# Tuning a helical minibinder against an ArnR1-like winged helix domain

A tryptophan, with its broad indole ring, is the landmark of this binding site. It belongs to an ArnR1-like winged helix-turn-helix domain-containing protein from Candidatus Bathyarchaeota archaeon, here paired with a 75-residue minibinder. Every structure and binding outcome described comes from computer prediction, not from experiment.

Target sequence: MMKALLEFLSSGKRRSRLEIYMDVLRIIGSGVNKPTRIMFAANLSWRALKEIIADLERSGLIECKNVKDHTRIFITDKGRLVLRNLEAISAELVMLNAAPSMQFKQLANRRMLNEYGKY

Starting binder: NELFDEFFDLFEDQYDREQSEDGEDDAEFRAEMQAAAARLVRAAREADLSEEERREFRKLLSMFEEALEELAERQ

Predicted starting complex, target first:
Amino acid sequence: MMKALLEFLSSGKRRSRLEIYMDVLRIIGSGVNKPTRIMFAANLSWRALKEIIADLERSGLIECKNVKDHTRIFITDKGRLVLRNLEAISAELVMLNAAPSMQFKQLANRRMLNEYGKY
Amino acid sequence: NELFDEFFDLFEDQYDREQSEDGEDDAEFRAEMQAAAARLVRAAREADLSEEERREFRKLLSMFEEALEELAERQ
Repeated sequence: MMKALLEFLSSGKRRSRLEIYMDVLRIIGSGVNKPTRIMFAANLSWRALKEIIADLERSGLIECKNVKDHTRIFITDKGRLVLRNLEAISAELVMLNAAPSMQFKQLANRRMLNEYGKY
Repeated sequence: NELFDEFFDLFEDQYDREQSEDGEDDAEFRAEMQAAAARLVRAAREADLSEEERREFRKLLSMFEEALEELAERQ
């Protein structure tokens, strides 16, 4: 519990595995097809790049082709569909996280800034 | 920036080698990659890079060194 709390507090920029898959699929879908450019754009370690690409290819979400003796990576039709569905689900889950406690916190902050910042 | 493109080309060679090769000649390949990277680092020091470009170059160099360390660990 303490370890998990500390990771939550210190990892505000840490992405979940699902978020990493989505980021990579977005980058590939936008036309970035060189593995090392994908790595740099997605801010992945070398080991993570190889693991993520293998996962996505095994699942049929991307395909790797040899073009002029270099690996090039392309998103599949399945990959595009999965990405759209994941983004829709992610958007709904973010709204669930922002429900009671987030809504209350935002309302309290709004009242303080609006009324007392003026007075 | 031409320096960044050249560095990415080195990276691409590294990636393709790791996908298709066993461990044969890894030491020679690693030495060649290190030498090429050293030339690019020297060129970057002599170039008039913006502060943002220098940060991005350091990030790319750090990632490249990690990749070379993992290649050495394949032995």

That tryptophan is the target's Trp46. Helices 1 and 3 of the binder both touch it, along with a hydrophobic patch formed by target Met39 and Phe40. Basic target residues, including Arg37, Arg47 and Lys50, border the site. Each mutant is made from, and compared with, the parent sequence, meaning the best design so far.

## 1. Asp16His

Asp16His weakens predicted binding. In binder helix 1, Asp16 hydrogen-bonds to His70 and Thr71 on a target strand, including the Thr71 backbone. A bulkier, mostly neutral histidine probably cannot reproduce that carboxylate geometry, although the mutant's placement is too uncertain to tell.

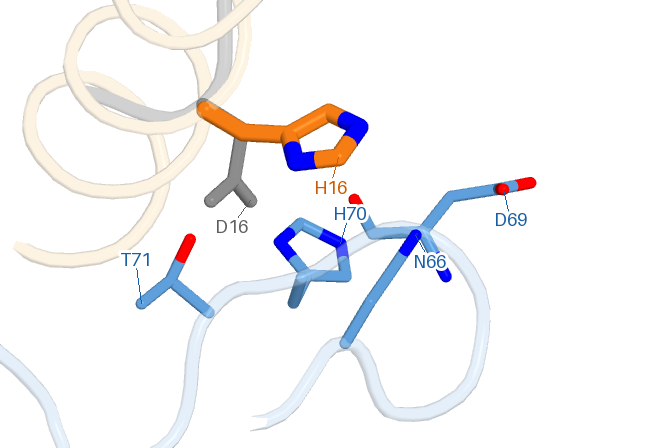
Asp16His near target His70 and Thr71, with the old side chain gray, the new one orange and target residues blue. Here and below, any dashes link polar atoms that lie close in one sampled model; a bond that most other predictions lack is treated as absent in the text.

## 2. Glu18Leu + Leu60Thr

With Glu18Leu + Leu60Thr, predicted binding is much weaker. Binder Glu18 normally hydrogen-bonds to target Trp46 and forms a salt bridge with Lys50, neither of which a leucine side chain can do. In helix 3, threonine replaces a leucine resting against target Phe40. No reliable arrangement emerges, and either edit could be responsible.

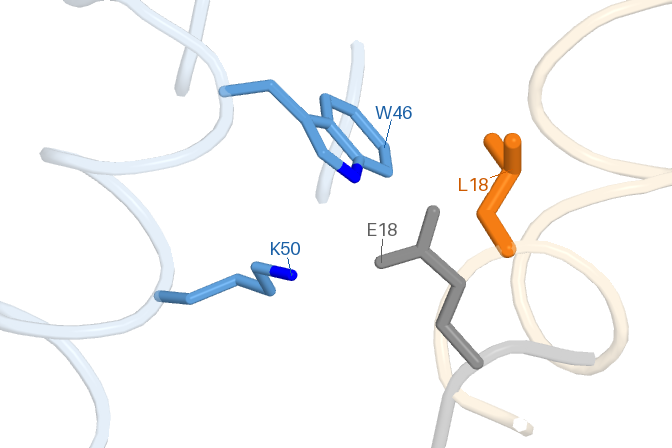
Glu18Leu beside target Trp46 and Lys50.

## 3. Gln14Ile

Predicted binding is stronger with Gln14Ile. Both side chains lie against target Trp46, but isoleucine presumably offers the indole a better hydrophobic partner than a polar amide does. The gain comes even though binder Lys59 and Met63 each lose an interaction with target Phe40. This mutant becomes the parent sequence.

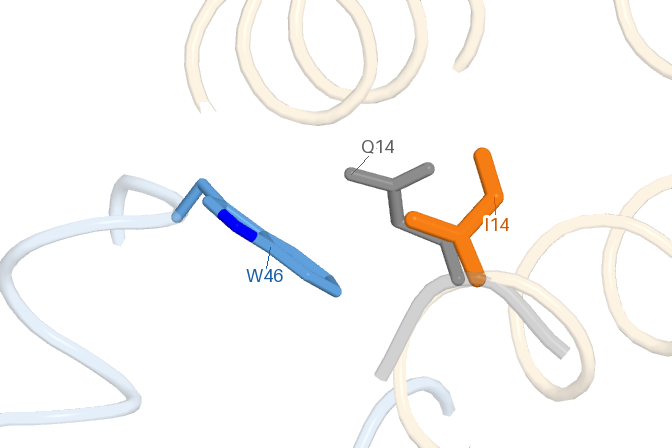
Gln14Ile beside target Trp46.

## 4. Arg17Thr + Leu60Ala

Arg17Thr + Leu60Ala makes predicted binding far weaker. Binder position 17 has no lasting target contact in either form. Ala60 still touches target Phe40, but has much less surface to offer than leucine. That makes it the likelier cause, though threonine could also destabilize helix 1.

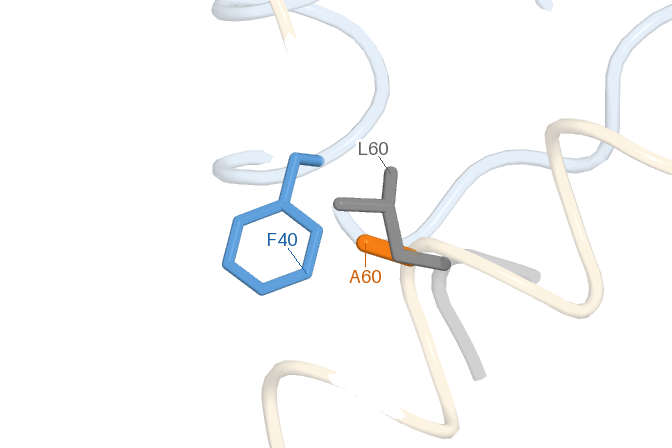
Leu60Ala beside target Phe40.

## 5. Ala67Arg

Ala67Arg alone leaves predicted binding much weaker. The small helix 3 alanine sits against target Trp46. Arginine keeps that contact but brings a positive charge near target Lys50, while binder Glu66 and Glu70 lose touch with Trp46. Crowding and repulsion probably both contribute.

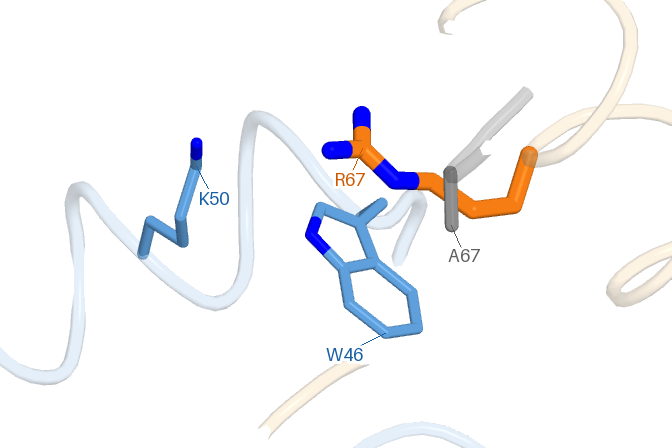
Ala67Arg beside target Trp46 and Lys50.

## 6. Phe11Tyr + Ala67Asp

For Phe11Tyr + Ala67Asp, predicted binding is far weaker. Binder Phe11 ordinarily spans target Thr36, Met39 and Trp46, with Ala67 also against Trp46. Adding a hydroxyl and a carboxylate to this largely nonpolar region may carry a heavy desolvation cost. However, the model cannot place the mutant dependably, and the edits cannot be separated.

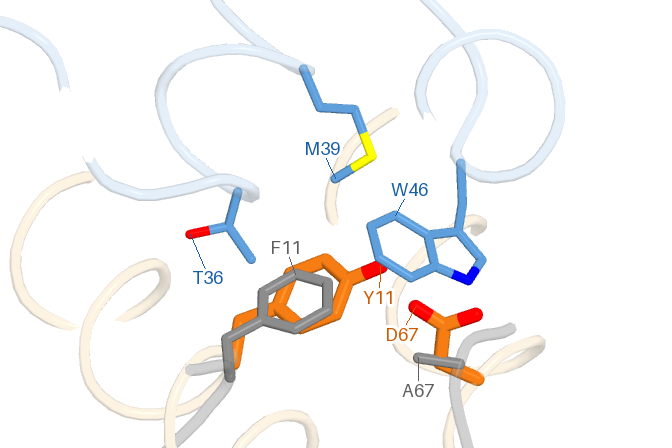
Phe11Tyr and Ala67Asp near target Thr36, Met39 and Trp46.

## 7. Asp13Glu + Ile14Gln

Asp13Glu + Ile14Gln gives weaker predicted binding. Binder Asp13 only grazes target His70, and glutamate finds no consistent partner. Gln14 still meets target Trp46, but binder Glu66 loses its hold there. Since the single edit to isoleucine helped in mutant 3, reversing it is the simplest explanation.

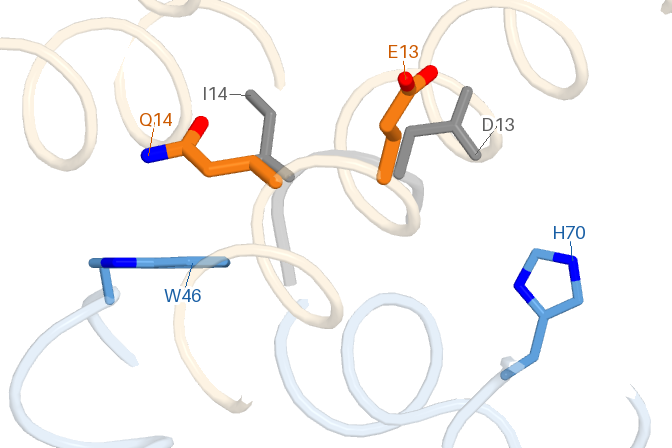
Ile14Gln and Asp13Glu near target Trp46 and His70.

## 8. Glu56Phe

Predicted binding weakens with Glu56Phe. The helix 3 glutamate lies along target Phe40, but the new ring meets target Met112 instead of stacking there. Binder Phe8 also loses contact with target Thr36. The added bulk seems to shift the fit rather than extend the existing hydrophobic patch.

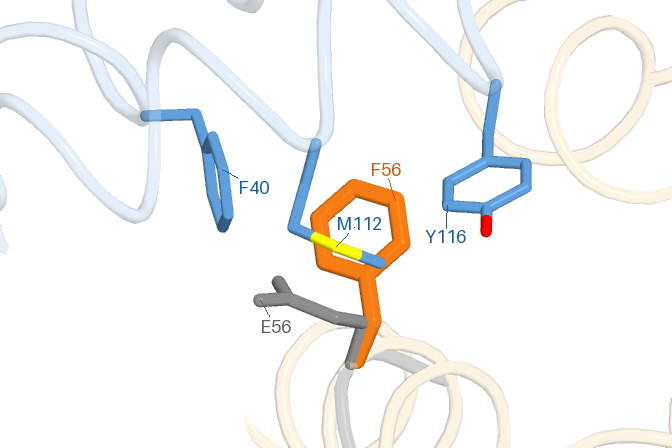
Glu56Phe near target Phe40, Met112 and Tyr116, with the old binder laid onto the new pose.

## 9. Phe8Ala + Phe11Leu

Phe8Ala + Phe11Leu leaves predicted binding about the same. Binder position 8 gives up target Phe40, keeps Arg37 and makes a backbone hydrogen bond to Thr36. Leu11 retains target Thr36 and Trp46 but misses Met39. New polar contacts, including a salt bridge from binder Asp9 to target Arg37, may offset the lost packing. The parent sequence stays.

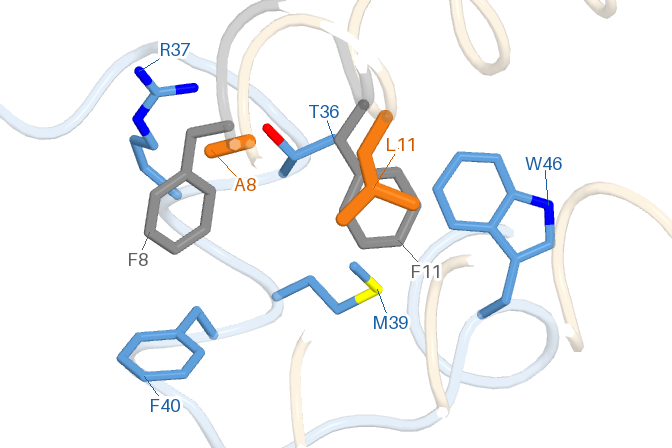
Phe8Ala and Phe11Leu near target Thr36, Arg37, Met39, Phe40 and Trp46.

## 10. Ile14Ser + Glu70Ile

The pair Ile14Ser + Glu70Ile weakens predicted binding. Binder Ser14 scarcely reaches target Trp46. In helix 3, Ile70 keeps contact with that ring but forfeits the glutamate's salt bridges to target Arg47 and Lys50. Either loss could matter, as could the missing hydrogen bond from binder Glu18 to target Trp46.

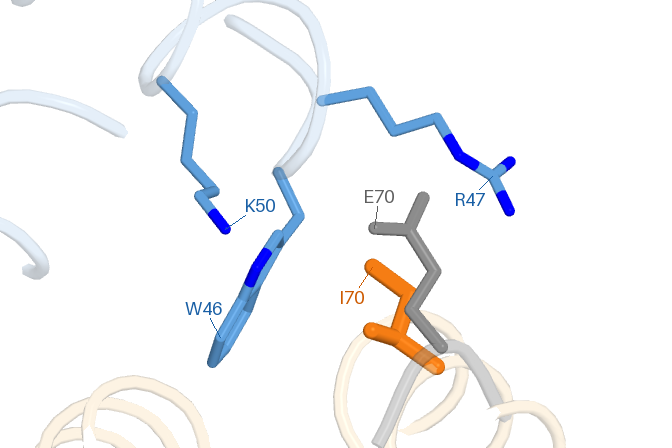
Glu70Ile beside target Trp46, Arg47 and Lys50.

## 11. Glu12Lys + Tyr15Met

Predicted binding is much weaker for Glu12Lys + Tyr15Met. The first edit reverses a binder charge that pairs with target Arg72. The second removes a ring nestled among target Pro35, Trp46, Leu49 and Thr71. Both are plausible costs, but the modelled complex is too uncertain to show what replaces these contacts.

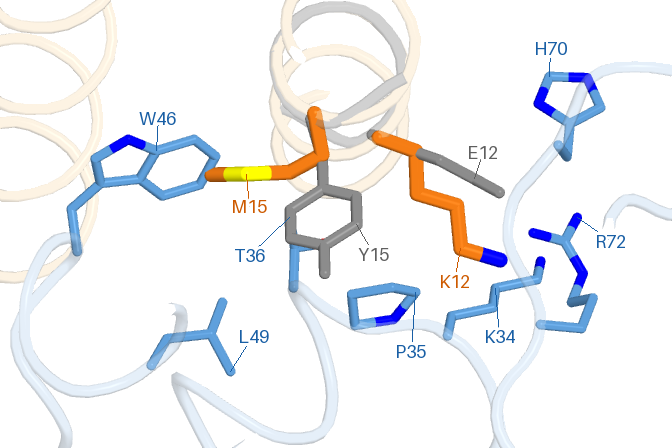
Glu12Lys and Tyr15Met near target Pro35, Trp46, Leu49 and Arg72, with the mutant laid onto the earlier design's pose.

## 12. Glu12Asp + Glu70Leu

Glu12Asp + Glu70Leu strengthens predicted binding. The shorter acid at binder position 12 leaves target Arg72, hydrogen-bonds to the side chain and backbone of Thr36, and pairs with Arg37. Aspartate is well suited to such bonds near the start of a helix. Binder Leu70 rests against target Arg47, giving up the salt bridges and the Trp46 contact. Asp12 looks the likelier benefit, though it is not tested alone. Both edits enter the parent sequence.

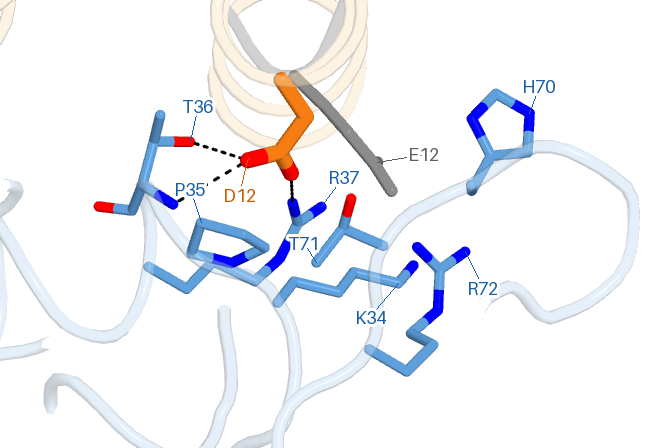
Glu12Asp near target Thr36, Arg37 and Arg72.

## 13. Glu56Lys + Leu70Glu

With Glu56Lys + Leu70Glu, predicted binding is stronger. Binder Lys56 lies along target Phe40 much as glutamate does. The restored binder Glu70 regains its salt bridges to target Arg47 and Lys50. Those charge pairs are the more visible explanation, but the lysine may contribute too. This becomes the parent sequence.

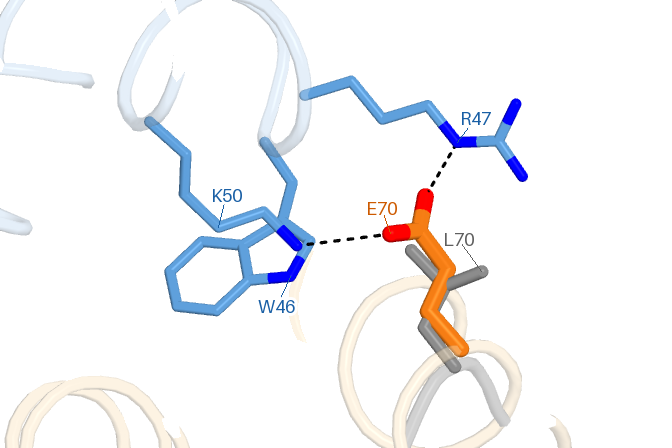
Leu70Glu near target Trp46, Arg47 and Lys50.

## 14. Phe11Ile + Ala67Gly

Phe11Ile + Ala67Gly makes little difference to predicted binding. Like leucine earlier, binder Ile11 holds target Thr36 and Trp46 but not Met39. Gly67 only brushes Trp46. New contacts from binder Lys59, Met63 and Glu66 may compensate for the smaller side chains. Neither edit is kept.

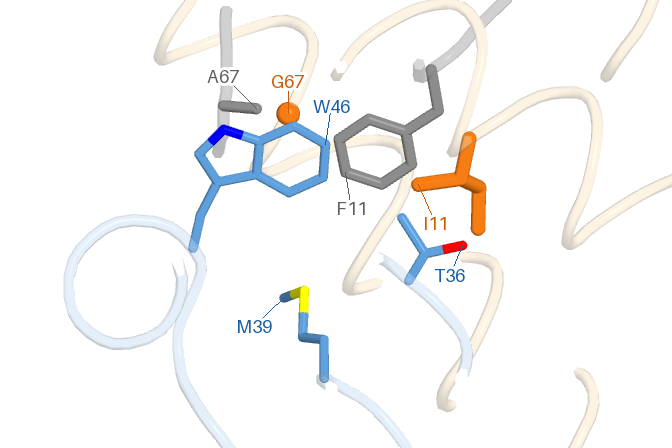
Phe11Ile and Ala67Gly near target Thr36, Met39 and Trp46.

## 15. Lys56His + Leu60Pro

Lys56His + Leu60Pro yields far weaker predicted binding. Binder His56 no longer holds target Phe40. Pro60 still touches it, but proline lacks a backbone amide hydrogen and probably distorts helix 3. Consistent with that, binder Glu70, farther along the helix, loses its salt bridges to target Arg47 and Lys50.

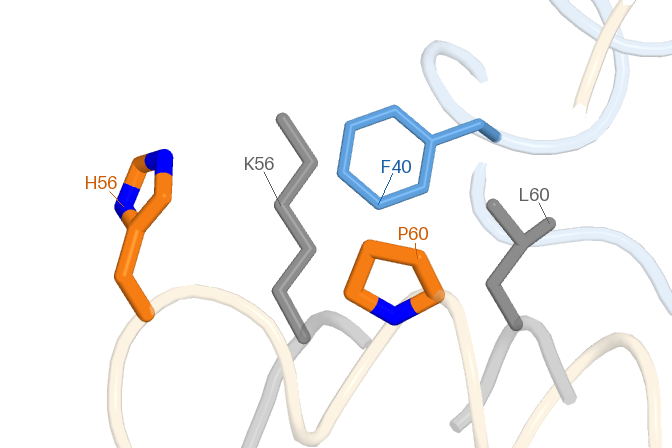
Lys56His and Leu60Pro near target Phe40.

## 16. Asp9Met + Lys59Glu

Predicted binding becomes much weaker with Asp9Met + Lys59Glu. Binder Met9 cannot keep the salt bridge to target Arg37, and binder Asp12 loses its own as well. Glu59 stays against target Phe40 but drops the lysine's hydrogen bond to Asn43. The disrupted charge cluster at Arg37 is a likely cause, though not an isolated one.

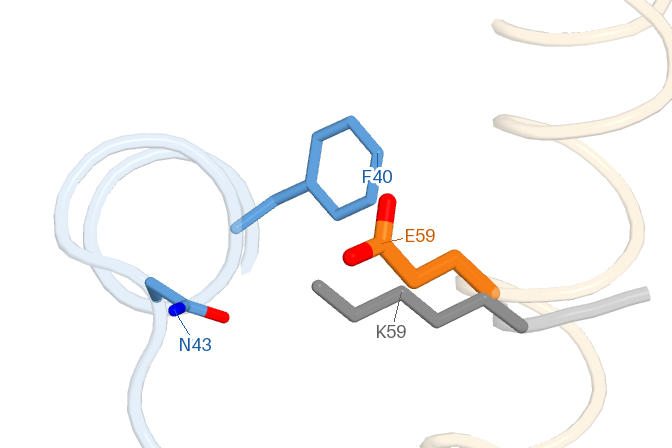
Lys59Glu beside target Phe40 and Asn43.

## 17. Glu73Lys

After Glu73Lys, predicted binding is essentially unchanged. This glutamate near the binder's C terminus only skims target Arg47, and lysine makes no persistent contact. The position appears too peripheral for its charge to matter, and the parent sequence stands.

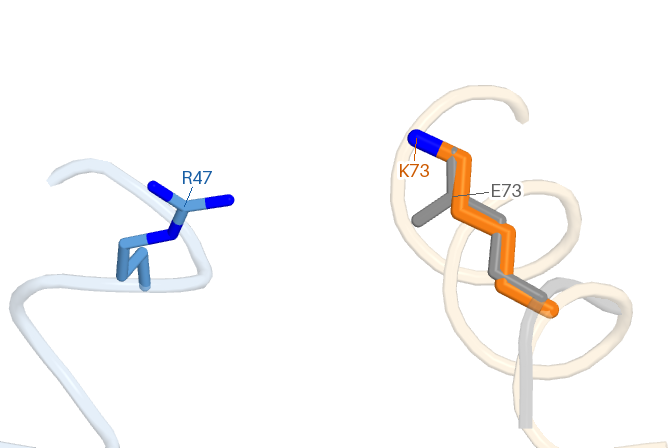
Glu73Lys near target Arg47.

## 18. Asp9Phe + Asp12Gln

Asp9Phe + Asp12Gln makes predicted binding far weaker. Both binder aspartates lose their salt bridges to target Arg37. Phe9 finds no regular partner, while Gln12 exchanges the hydrogen bonds to target Thr36 for contact with His70. As in mutant 16, this suggests that Arg37 needs acidic neighbours.

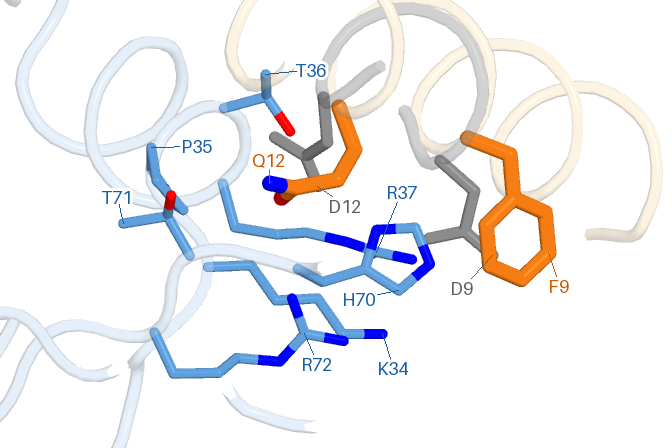
Asp9Phe and Asp12Gln near target Thr36, Arg37 and His70.

## What this target wants from a binder

The best design is mutant 13, which differs from the start by Glu12Asp + Gln14Ile + Glu56Lys. Its predicted binding is far stronger than the starting binder's, and its interface is modelled with confidence.

Final binder: NELFDEFFDLFDDIYDREQSEDGEDDAEFRAEMQAAAARLVRAAREADLSEEERRKFRKLLSMFEEALEELAERQ

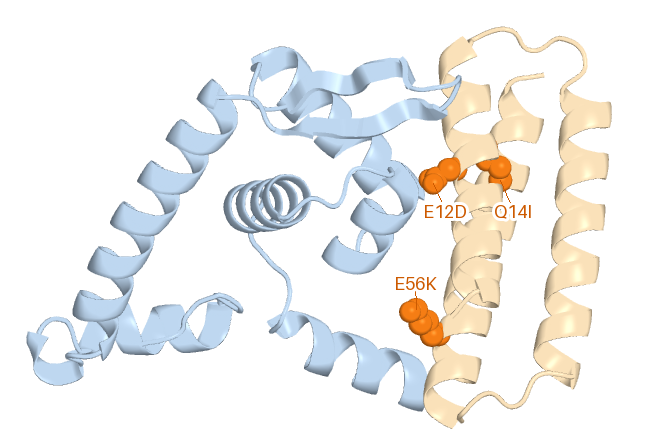
The whole final complex, with the target pale blue, the binder pale orange and side chains that differ from the start as orange spheres.

The predictions favor a hydrophobic centre. Around target Trp46, that means isoleucine at binder position 14, a nonpolar residue at 11 and a small one at 67, with Tyr15 retained. Around target Phe40, they favor keeping binder Leu60, whose replacements all fare badly, although always alongside another edit. Binder Lys56, Lys59 and Met63 complete that patch in the final model.

At the rim, the predictions favor well-placed acids on the binder. Asp5, Asp9 and Asp12 surround target Arg37, with Asp12 also bonding to Thr36. Asp16 engages target His70 and Thr71, Glu18 pairs with target Lys50, and Glu70 reaches both Arg47 and Lys50.

The predictions argue against bulk or charge at binder position 67, phenylalanine at 56, proline within helix 3, and stripping the acids that face target Arg37 or Thr71. They leave more freedom at binder position 73 and, in the pairs tried, allow smaller nonpolar side chains at 8 and 11.